# Reading a Binder Interface on GTP Pyrophosphokinase, One Mutant at a Time

The target is a GTP pyrophosphokinase from Planctomycetota, possibly a single domain of it.

Target sequence: MLWPEIVERALRVAAYAHAEQKRKGGNLPYLYHPAAVAMILQRAGFTEPHVLAAAIMHDVIEDTPVTESDLRAEFPAEVVDWVCDLSEQKDDEQGRERSWKDRKEDQYQHIKHACLEVRAIKLADKLHNLQSMRYDAASGTMNWDRFNAPLDAILDFAVRMAEAAAADDAELAGLKTEVLSVIEELRGAAE

Starting binder, a minibinder of 88 residues: GDFDFDGYDADDFEDAFDAARDALDNYDDDMSEDEQDRLYQALATALAFMALILKALDDEDDDDERDRLYDLYEEGADVMSRFFKLNQ

Co-folded model of the target and the binder:
């Protein structure tokens, strides 16, 4: 068996860190999202164990009490650096919640300078979130009012992020195309 | 004995790993978009269930139950290893 040890370690951390999340669907465990992101990357040719470990853990710092210091104790610096790059700072230097627009502009500027691996994970993350929205829209279960911004603004930002993350890199062209295609389907479904 | 974790039992894990294995057994370069979606959903489910087994192992003190959990984990790991080799 050739199951990489670092991927197994990332699974342990993600399972522990996300244990209190309420994202259970009947037959789907709460870890389905990070697993789906890892599988999208695998399909897109990003098969390195460090990339998969970072994808599995990409929400751990952002969404759970696990810290950068916790991860540095167990993972190579490269993996932790990527998870940190994928993690959003939600408050300003004074501890106040930042506006949606300011947070999105910072994400856009950050991704433009991120390494290939971070950009790939970001595209895969966007793709899975958009695919989930498409499924909800097609099944008639989408609550369009749940978002803190108009759907058009959310989708317009998703286009900006996909273009910035993918740039002109051939290795990301497939993921870029998939993201843009799902966005166009969502624009049509919302009409 | 039967184990129960987060509302899943051994059959749920085995079903997830069997679904992923069946999808890989039917792998074809010319798969439709719907077939590809089912394959990657099955693989993502299998990977998520492997994470749940690892969490269960952290809390399990009984040697026989730990052996059963690890055997179940290895079923998922074998499926994932097959998938990784297809992408080589």
């Amino acid at each position: 068996m050739l199951w990489p040890e670092i991927v197994e370690r990332a699974l342990r951390v993600a399972a522990y860190a996300h244990a209190e999340q309420k994202r259970k669907g009947g037959n789907l465990p709460y870890l389905y999202h990070p697993a789906a992101v890892a599988m999208i990357l695998q399909r897109a040719g990003f098969t390195e164990p460090h990339v998969l470990a970072a994808a599995i853990m990409h929400d751990v710092i952002e969404d759970t009490p696990v810290t950068e210091s916790d991860l540095r104790a167990e993972f190579p610096a490269e993996v932790v650096d990527w998870v940190c790059d994928l993690s959003e700072q939600k408050d300003d230097e004074q501890g106040r919640e930042r506006s949606w627009k300011d947070r999105k502009e910072d994400q856009y500027q950050h991704i433009k300078h991120a390494c290939l691996e971070v950009r790939a994970i970001k595209l895969a993350d966007k793709l899975h979130n958009l695919q989930s929205m498409r499924y909800d829209a097609a099944s008639g279960t989408m609550n369009w009012d749940r978002f803190n911004a108009p759907l058009d603004a959310i989708l317009d930002f998703a286009v900006r992020m996909a273009e910035a993350a993918a740039a002109d890199d051939a290795e990301l062209a497939g993921l870029k195309t998939e993201v843009l295609s799902v966005i166009e389907e969502l624009r049509g479904a919302a009409e | 004995g039967d184990f129960d974790f987060d509302g899943y039992d051994a059959d749920d894990f085995e079903d997830a790993f069997d679904a992923a294995r069946d999808a890989l057994d039917n792998y074809d370069d010319d798969m439709s978009e719907d077939e590809q979606d089912r394959l990657y959903q099955a693989l993502a489910t299998a990977l998520a269930f492997m994470a749940l087994i690892l969490k269960a192992l952290d809390d399990e003190d009984d040697d026989d139950e730990r052996d059963r959990l690890y055997d179940l984990y290895e079923e998922g790991a074998d499926v994932m290893s097959r998938f990784f080799k297809l992408n080589q």

Structures and binding effects here are all computed, not measured, and any of them could be wrong.

## The Tyr8 loop and the middle of helix 2

The first mutant carries two edits to the starting design, Tyr8 to Asn and Ala44 to Lys. Binder Tyr8, in a loop, rests on target Pro29. Binder Ala44, on helix 2, sits among target Tyr32, Ala35, Ala36 and Met39. How does the pair fare?

Prediction: The pair is strongly disfavored by the calculation, and the starting design remains the running best. Neither new side chain settles into a reliable position, so there are no new contacts to read. A likely reason is that Asn offers less surface to Pro29 and Lys brings a charge to a mostly nonpolar patch, but the two edits cannot be told apart.

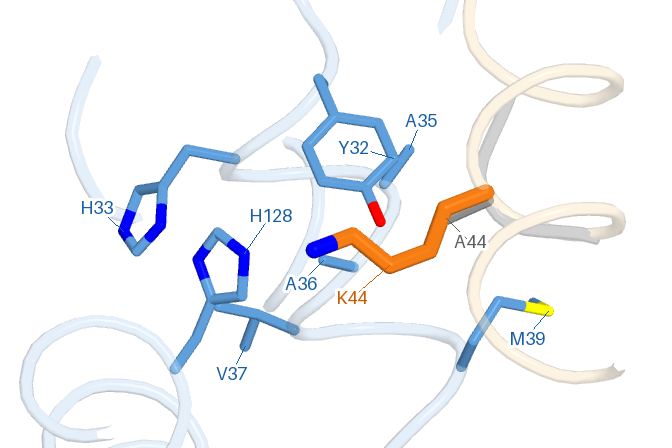
Ala44 to Lys, laid onto the earlier design's pose, with the old side chain in gray, the new one in orange and target residues including Tyr32, Ala35, Ala36 and Met39 in blue. Each close-up shows one of several predicted models, with close polar atoms joined by dashes; some don't hold up in repeat predictions, and the text doesn't count them.

## Helix 3 beside the target's first residues

Binder Asp78, on helix 3, makes only slight contact with target Met1. What happens to a mutant with Asp78 to Val?

Prediction: Predicted affinity decreases, and the edit is dropped. Yet Val78 now rests against target Leu2, a contact that Asp78 lacks. The contacts do not explain the result; they show only that an added nonpolar touch is no guarantee of a better prediction.

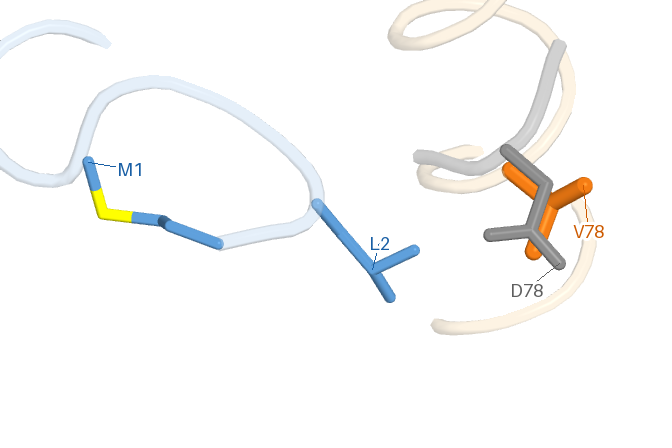
Asp78 to Val, with target Met1 and Leu2.

## Along helix 2, from Tyr32 to Arg12

The next mutant pairs Ala44 to Gly with Leu54 to Tyr. Ala44 still sits among target Tyr32, Ala35, Ala36 and Met39, while binder Leu54, further along helix 2, covers target Glu8, Leu11 and Arg12. Is the exchange worthwhile?

Prediction: The pair is expected to reduce affinity by a large margin, so the running best stands. Gly44 keeps only faint contact with Ala35 and Met39. Tyr54 touches Arg12 and Tyr16 but leaves Glu8 and Leu11. Elsewhere, binder Asp6 gains a salt bridge with target Lys22, while binder Ala48 loses Leu31 and binder Tyr73 loses its hydrogen bond to Trp3. Lost nonpolar contact probably matters, though neither edit can be blamed alone.

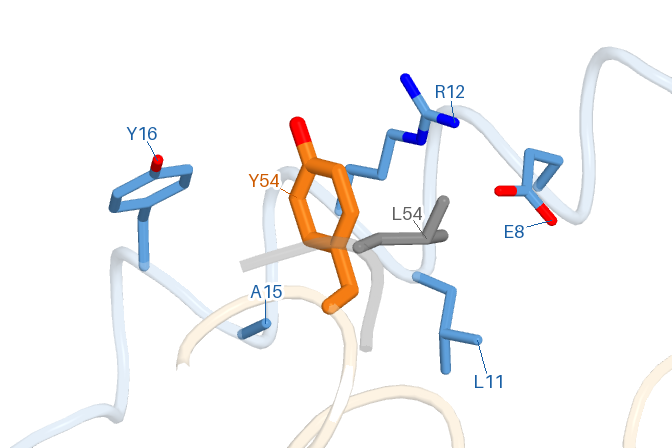
Leu54 to Tyr, with target Glu8, Leu11, Arg12, Ala15 and Tyr16.

Binder Phe49, on helix 2, has no steady contact with the target. Does it matter if a mutant swaps Phe49 to Lys?

Prediction: It does; the edit is disfavored by the calculation and is not kept. Lys49 only grazes target Tyr32. Nearby, binder Tyr8 loses Pro29, Ala44 loses Ala35 and Ala48 loses Leu31. Perhaps a nonpolar ring at position 49 supports its neighbors in a way that a charged chain does not.

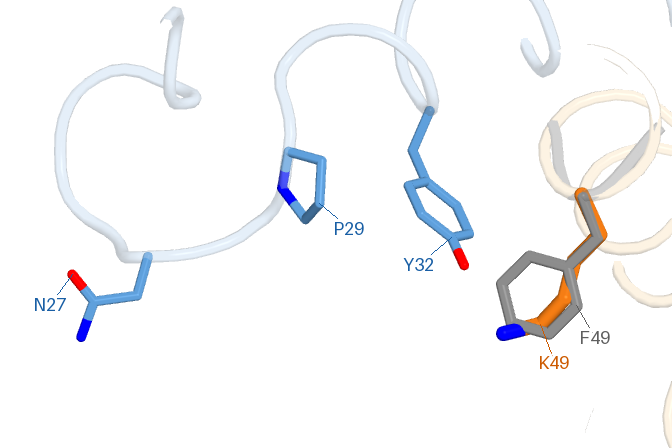
Phe49 to Lys, with target Asn27, Pro29 and Tyr32.

Binder Asp58, also on helix 2, forms a salt bridge with target Arg12. What does a mutant gain or lose from Asp58 to Glu, which keeps the charge on a longer side chain?

Prediction: Predicted affinity is essentially unchanged, and the running best keeps Asp58. Glu58 holds the salt bridge with Arg12 and also lies against Arg12 and Tyr16. The shared negative charge probably accounts for the similar result.

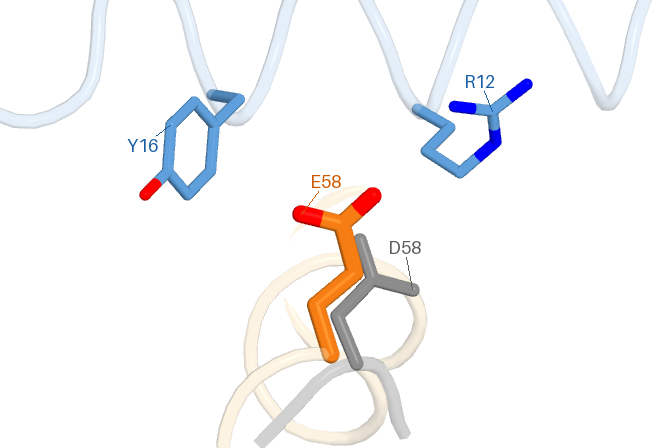
Asp58 to Glu, with target Arg12 and Tyr16.

Binder Lys55, on helix 2, lies against target Ala19. Would a mutant with Lys55 to Phe make better use of that neighbor?

Prediction: No; this edit is expected to reduce affinity greatly, and it is dropped. Phe55 still touches Ala19, and binder Asp58 gains contact with Tyr16, but binder Tyr73 loses its hydrogen bond to Trp3. The contact at position 55 is kept, so it does not explain so large a drop. The bulk of the ring, or the loss of the positive charge, may be poorly tolerated here.

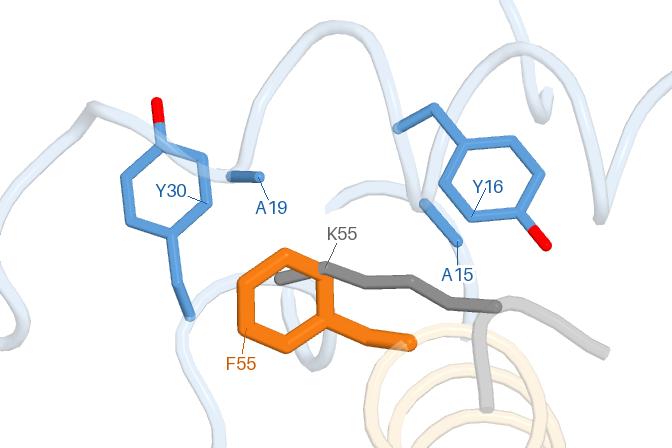
Lys55 to Phe, with target Ala15, Tyr16, Ala19 and Tyr30.

## Helix 3 against Trp3

Binder Ala77, on helix 3, touches target Trp3. What should be expected of a mutant with Ala77 to Val, a slightly larger nonpolar side chain?

Prediction: Predicted affinity increases, and the mutant with Val77 becomes the running best. Val77 still rests on Trp3. Binder Asp37 gains a salt bridge with target Arg43, and Asp58 gains contact with Tyr16, while binder Phe83 gives up Met39. The likely reason is that Val offers more nonpolar surface to the Trp3 ring.

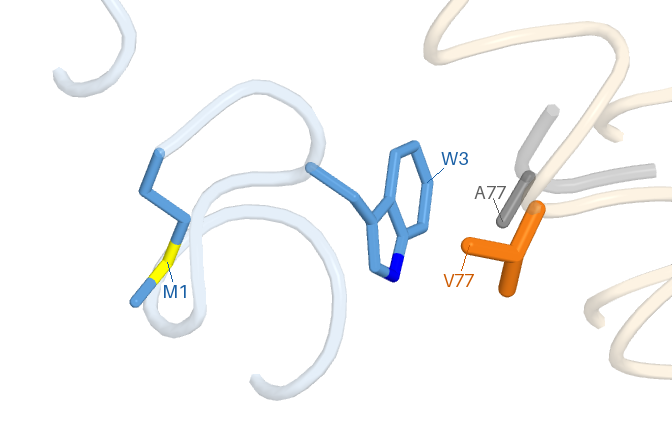
Ala77 to Val, with target Met1 and Trp3.

## Helix 2 between Leu28 and Leu11

In the running best, binder Ala48 on helix 2 touches target Pro29 and Leu31. Can a mutant with Ala48 to Leu use the extra size?

Prediction: The edit makes almost no difference to predicted affinity, and Ala48 is retained. Leu48 reaches Leu31 and Tyr32, and binder Lys55 gains Ala15. Against that, binder Tyr8 loses Asn27 and a hydrogen bond to the backbone of Leu28, and Phe49 loses Pro29. Gains from the larger side chain may be offset by these losses nearby.

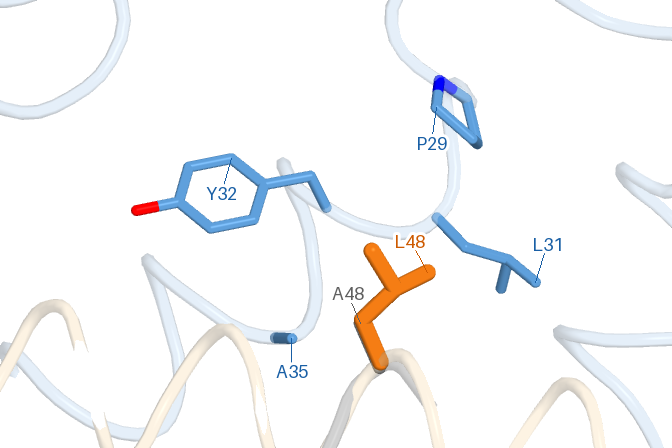
Ala48 to Leu, with target Pro29, Leu31, Tyr32 and Ala35.

Binder Thr45, on helix 2, only brushes target Leu28 and Tyr32. How does a mutant with Thr45 to Ile compare?

Prediction: This edit is favored by the calculation and joins Val77 in the new running best. Ile45 sits firmly against both Leu28 and Tyr32. Binder Lys55 gains Ala15 and Asp58 shows its salt bridge with Arg12, though binder Ala51 loses Leu31. Trading a polar hydroxyl for a larger nonpolar side chain plausibly suits these two neighbors.

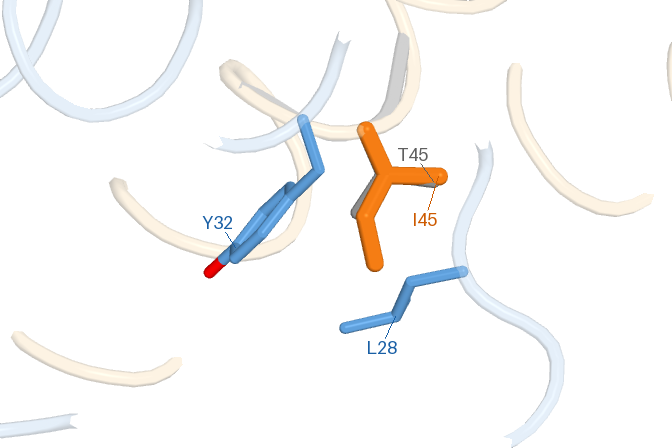
Thr45 to Ile, with target Leu28 and Tyr32.

Binder Ala51, on helix 2, now touches target Leu11. Does a mutant with Ala51 to Trp profit from a much larger surface?

Prediction: It is expected to reduce affinity by a wide margin, and Ala51 stays. Trp51 touches Ala14, Ala15, Leu31 and Pro34, more of the target than Ala51 does. But binder Ala48 trades Leu31 for Tyr32, Lys55 loses Ala15, and the salt bridge between Asp58 and Arg12 disappears. Trp is probably too bulky for this spot.

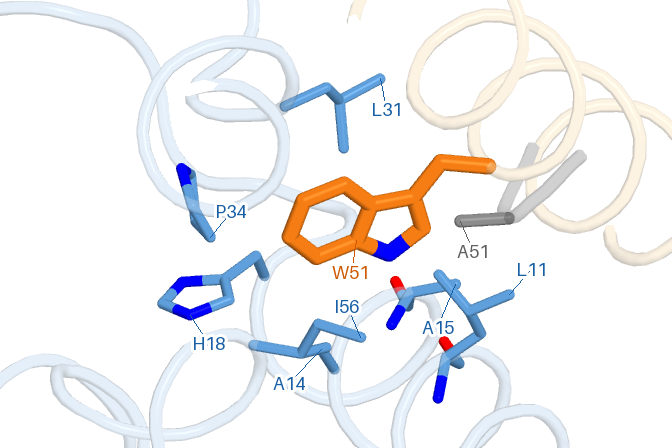
Ala51 to Trp, with target Leu11, Ala14, Ala15, His18, Leu31, Pro34 and Ile56.

## Helix 2 and its surroundings, from Arg23 to Glu178

Another mutant combines Asp6 to Ser with Ala44 to Tyr. Binder Asp6, in a loop, lies lightly near target Arg23 and Tyr30. Ala44 keeps its place among Tyr32, Ala35, Ala36 and Met39. What does the pair do?

Prediction: The pair is strongly disfavored by the calculation, so both original residues remain. Ser6 makes no steady contact. Tyr44 touches Tyr32, Ala36, Met39, Ile40 and His128, yet binder Asp37 loses its salt bridge with Arg43, Tyr40 loses Met39 and Asn87 loses a hydrogen bond to Gln42. Crowding by the large ring may be the cause, but the change at position 6 is not ruled out.

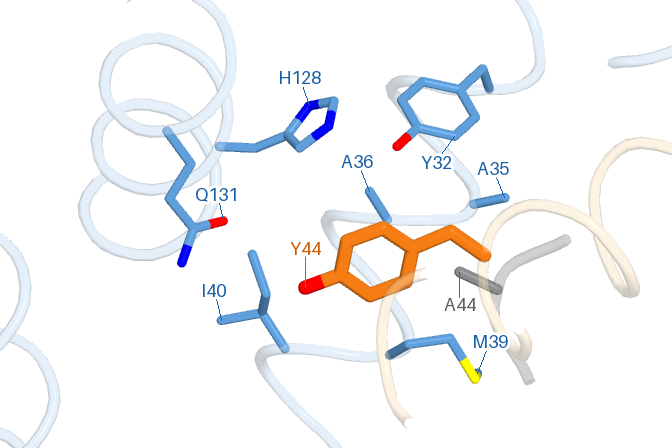
Ala44 to Tyr, with target Tyr32, Ala35, Ala36, Met39, Ile40, His128 and Gln131.

Binder Asp59, on helix 2, makes slight contact with target Tyr16. Is a mutant with Asp59 to Glu any different?

Prediction: Hardly; predicted affinity holds level, and Asp59 is kept. Glu59 has no steady contact with the target, and binder Asp37 loses its salt bridge with Arg43. The negative charge at position 59 is unchanged, and the contact given up is a weak one, which may be why little shifts.

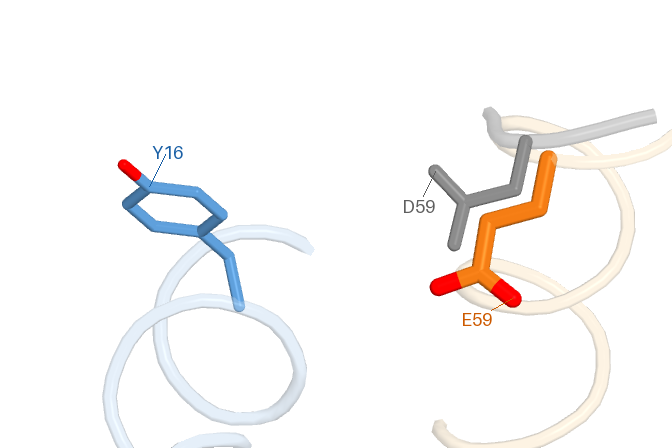
Asp59 to Glu, with target Tyr16.

Binder Gln41, on helix 2, lies against target Tyr32. What follows in a mutant with Gln41 to Glu, similar in size but negatively charged?

Prediction: The calculation sees no real difference, and Gln41 stays in the running best. Glu41 has a looser hold on Tyr32, while binder Ala51 regains Leu31. These small changes may balance out.

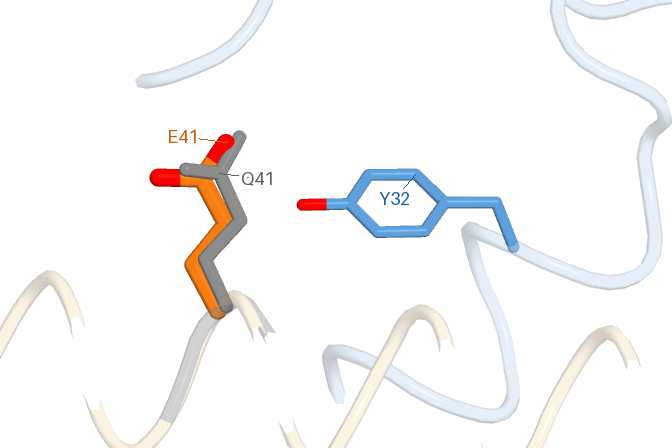
Gln41 to Glu, with target Tyr32.

The next mutant joins Tyr40 to Arg with Asp58 to Asn, both on helix 2. Binder Tyr40 lies on target Met39 and Arg43, and Asp58 holds its salt bridge with Arg12. Does the pair improve matters?

Prediction: Predicted affinity decreases, and neither edit is carried forward. Arg40 gains a salt bridge with target Glu178 and touches Ile40 and Arg43, but gives up Met39. Asn58, which is uncharged, loses the salt bridge with Arg12 and only skims Tyr16. Losing that ion pair is a plausible cost, though the share of each edit is unknown.

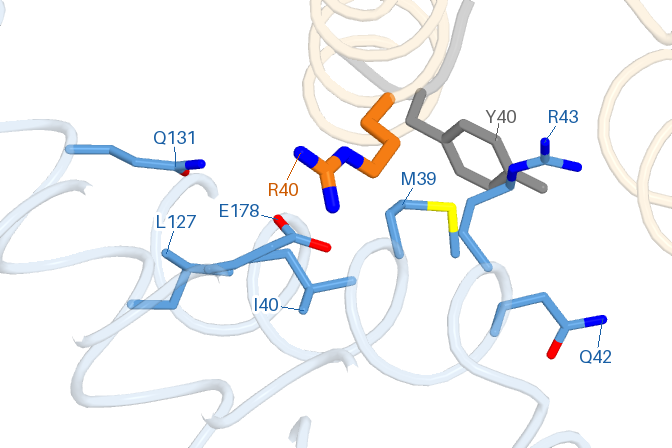
Tyr40 to Arg, with target Met39, Ile40, Gln42, Arg43, Leu127, Gln131 and Glu178.

## Arg12 and Met39, reached from two helices

Now a mutant of the running best combines Asp58 to Glu on helix 2 with Phe83 to Ile on helix 3. Asp58 pairs with target Arg12, and binder Phe83 touches target Gln42. What does the combination do?

Prediction: The combination is expected to enhance affinity, and both edits are carried into a new running best. Glu58 keeps the salt bridge with Arg12 and adds a hydrogen bond and contact with Tyr16. Ile83 moves from Gln42 to Met39, a nonpolar partner that suits it. Binder Tyr73 loses hydrogen bonds to Trp3 and Glu8 but rests on Trp3, and Met50 loses Trp3. Asp58 to Glu alone was neutral in the starting design, which may point toward Ile83 or the pairing, but Phe83 to Ile was never tried alone.

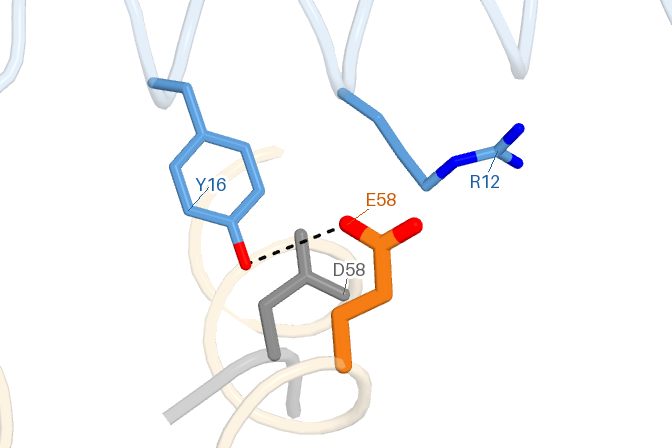
Asp58 to Glu, with target Arg12 and Tyr16.

## The final design

The overall best is this running best, with Thr45 to Ile, Asp58 to Glu, Ala77 to Val and Phe83 to Ile. Its predicted affinity is far better than that of the starting design.

Final binder sequence: GDFDFDGYDADDFEDAFDAARDALDNYDDDMSEDEQDRLYQALAIALAFMALILKALEDEDDDDERDRLYDLYEEGVDVMSRIFKLNQ

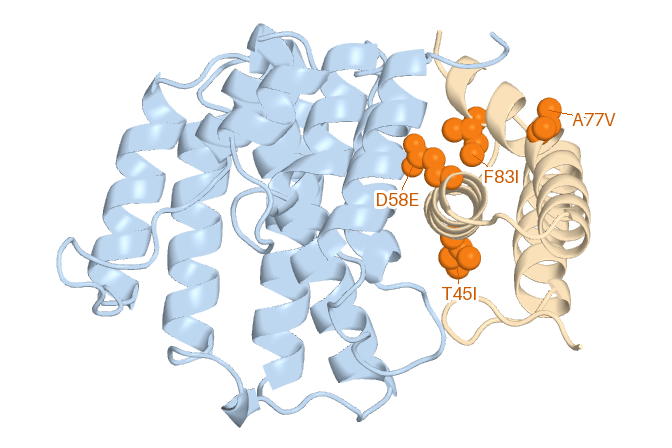
The whole final complex, with the target in pale blue, the binder in pale orange and the side chains that differ from the start as orange spheres.

## What this target wants from a binder

The predictions favor nonpolar side chains of fitting size. On helix 3, Val77 serves Trp3 better than Ala; on helix 2, Ile45 serves Leu28 and Tyr32 better than Thr. Ile83 faces Met39 in the final design, though its benefit was seen only alongside Glu58.

Small residues look best at two helix 2 positions. Ala51 is strongly preferred to Trp. At position 44, Lys, Gly and Tyr all appear in mutants that fare much worse, but always with a second edit, so the case for Ala is suggestive. Position 48 is more tolerant: Ala and Leu score alike.

Near target Arg12, an acid at position 58 is the sensible choice. Asp and Glu both keep the salt bridge; Asn loses it, in a mutant that also changes Tyr40. Position 59 accepts either acid, and position 41 accepts Gln or Glu.

The predictions also advise keeping Phe49 rather than Lys, Lys55 rather than Phe, and Asp78 rather than Val. Tyr8, Tyr40 and Leu54 are best left in place too, with less certainty, since each was changed only as part of a pair.

What to avoid is oversized bulk at position 51, charge in place of Phe49, and counting contacts as proof: Val78 and Trp51 both gain target neighbors, and both are predicted to bind less well.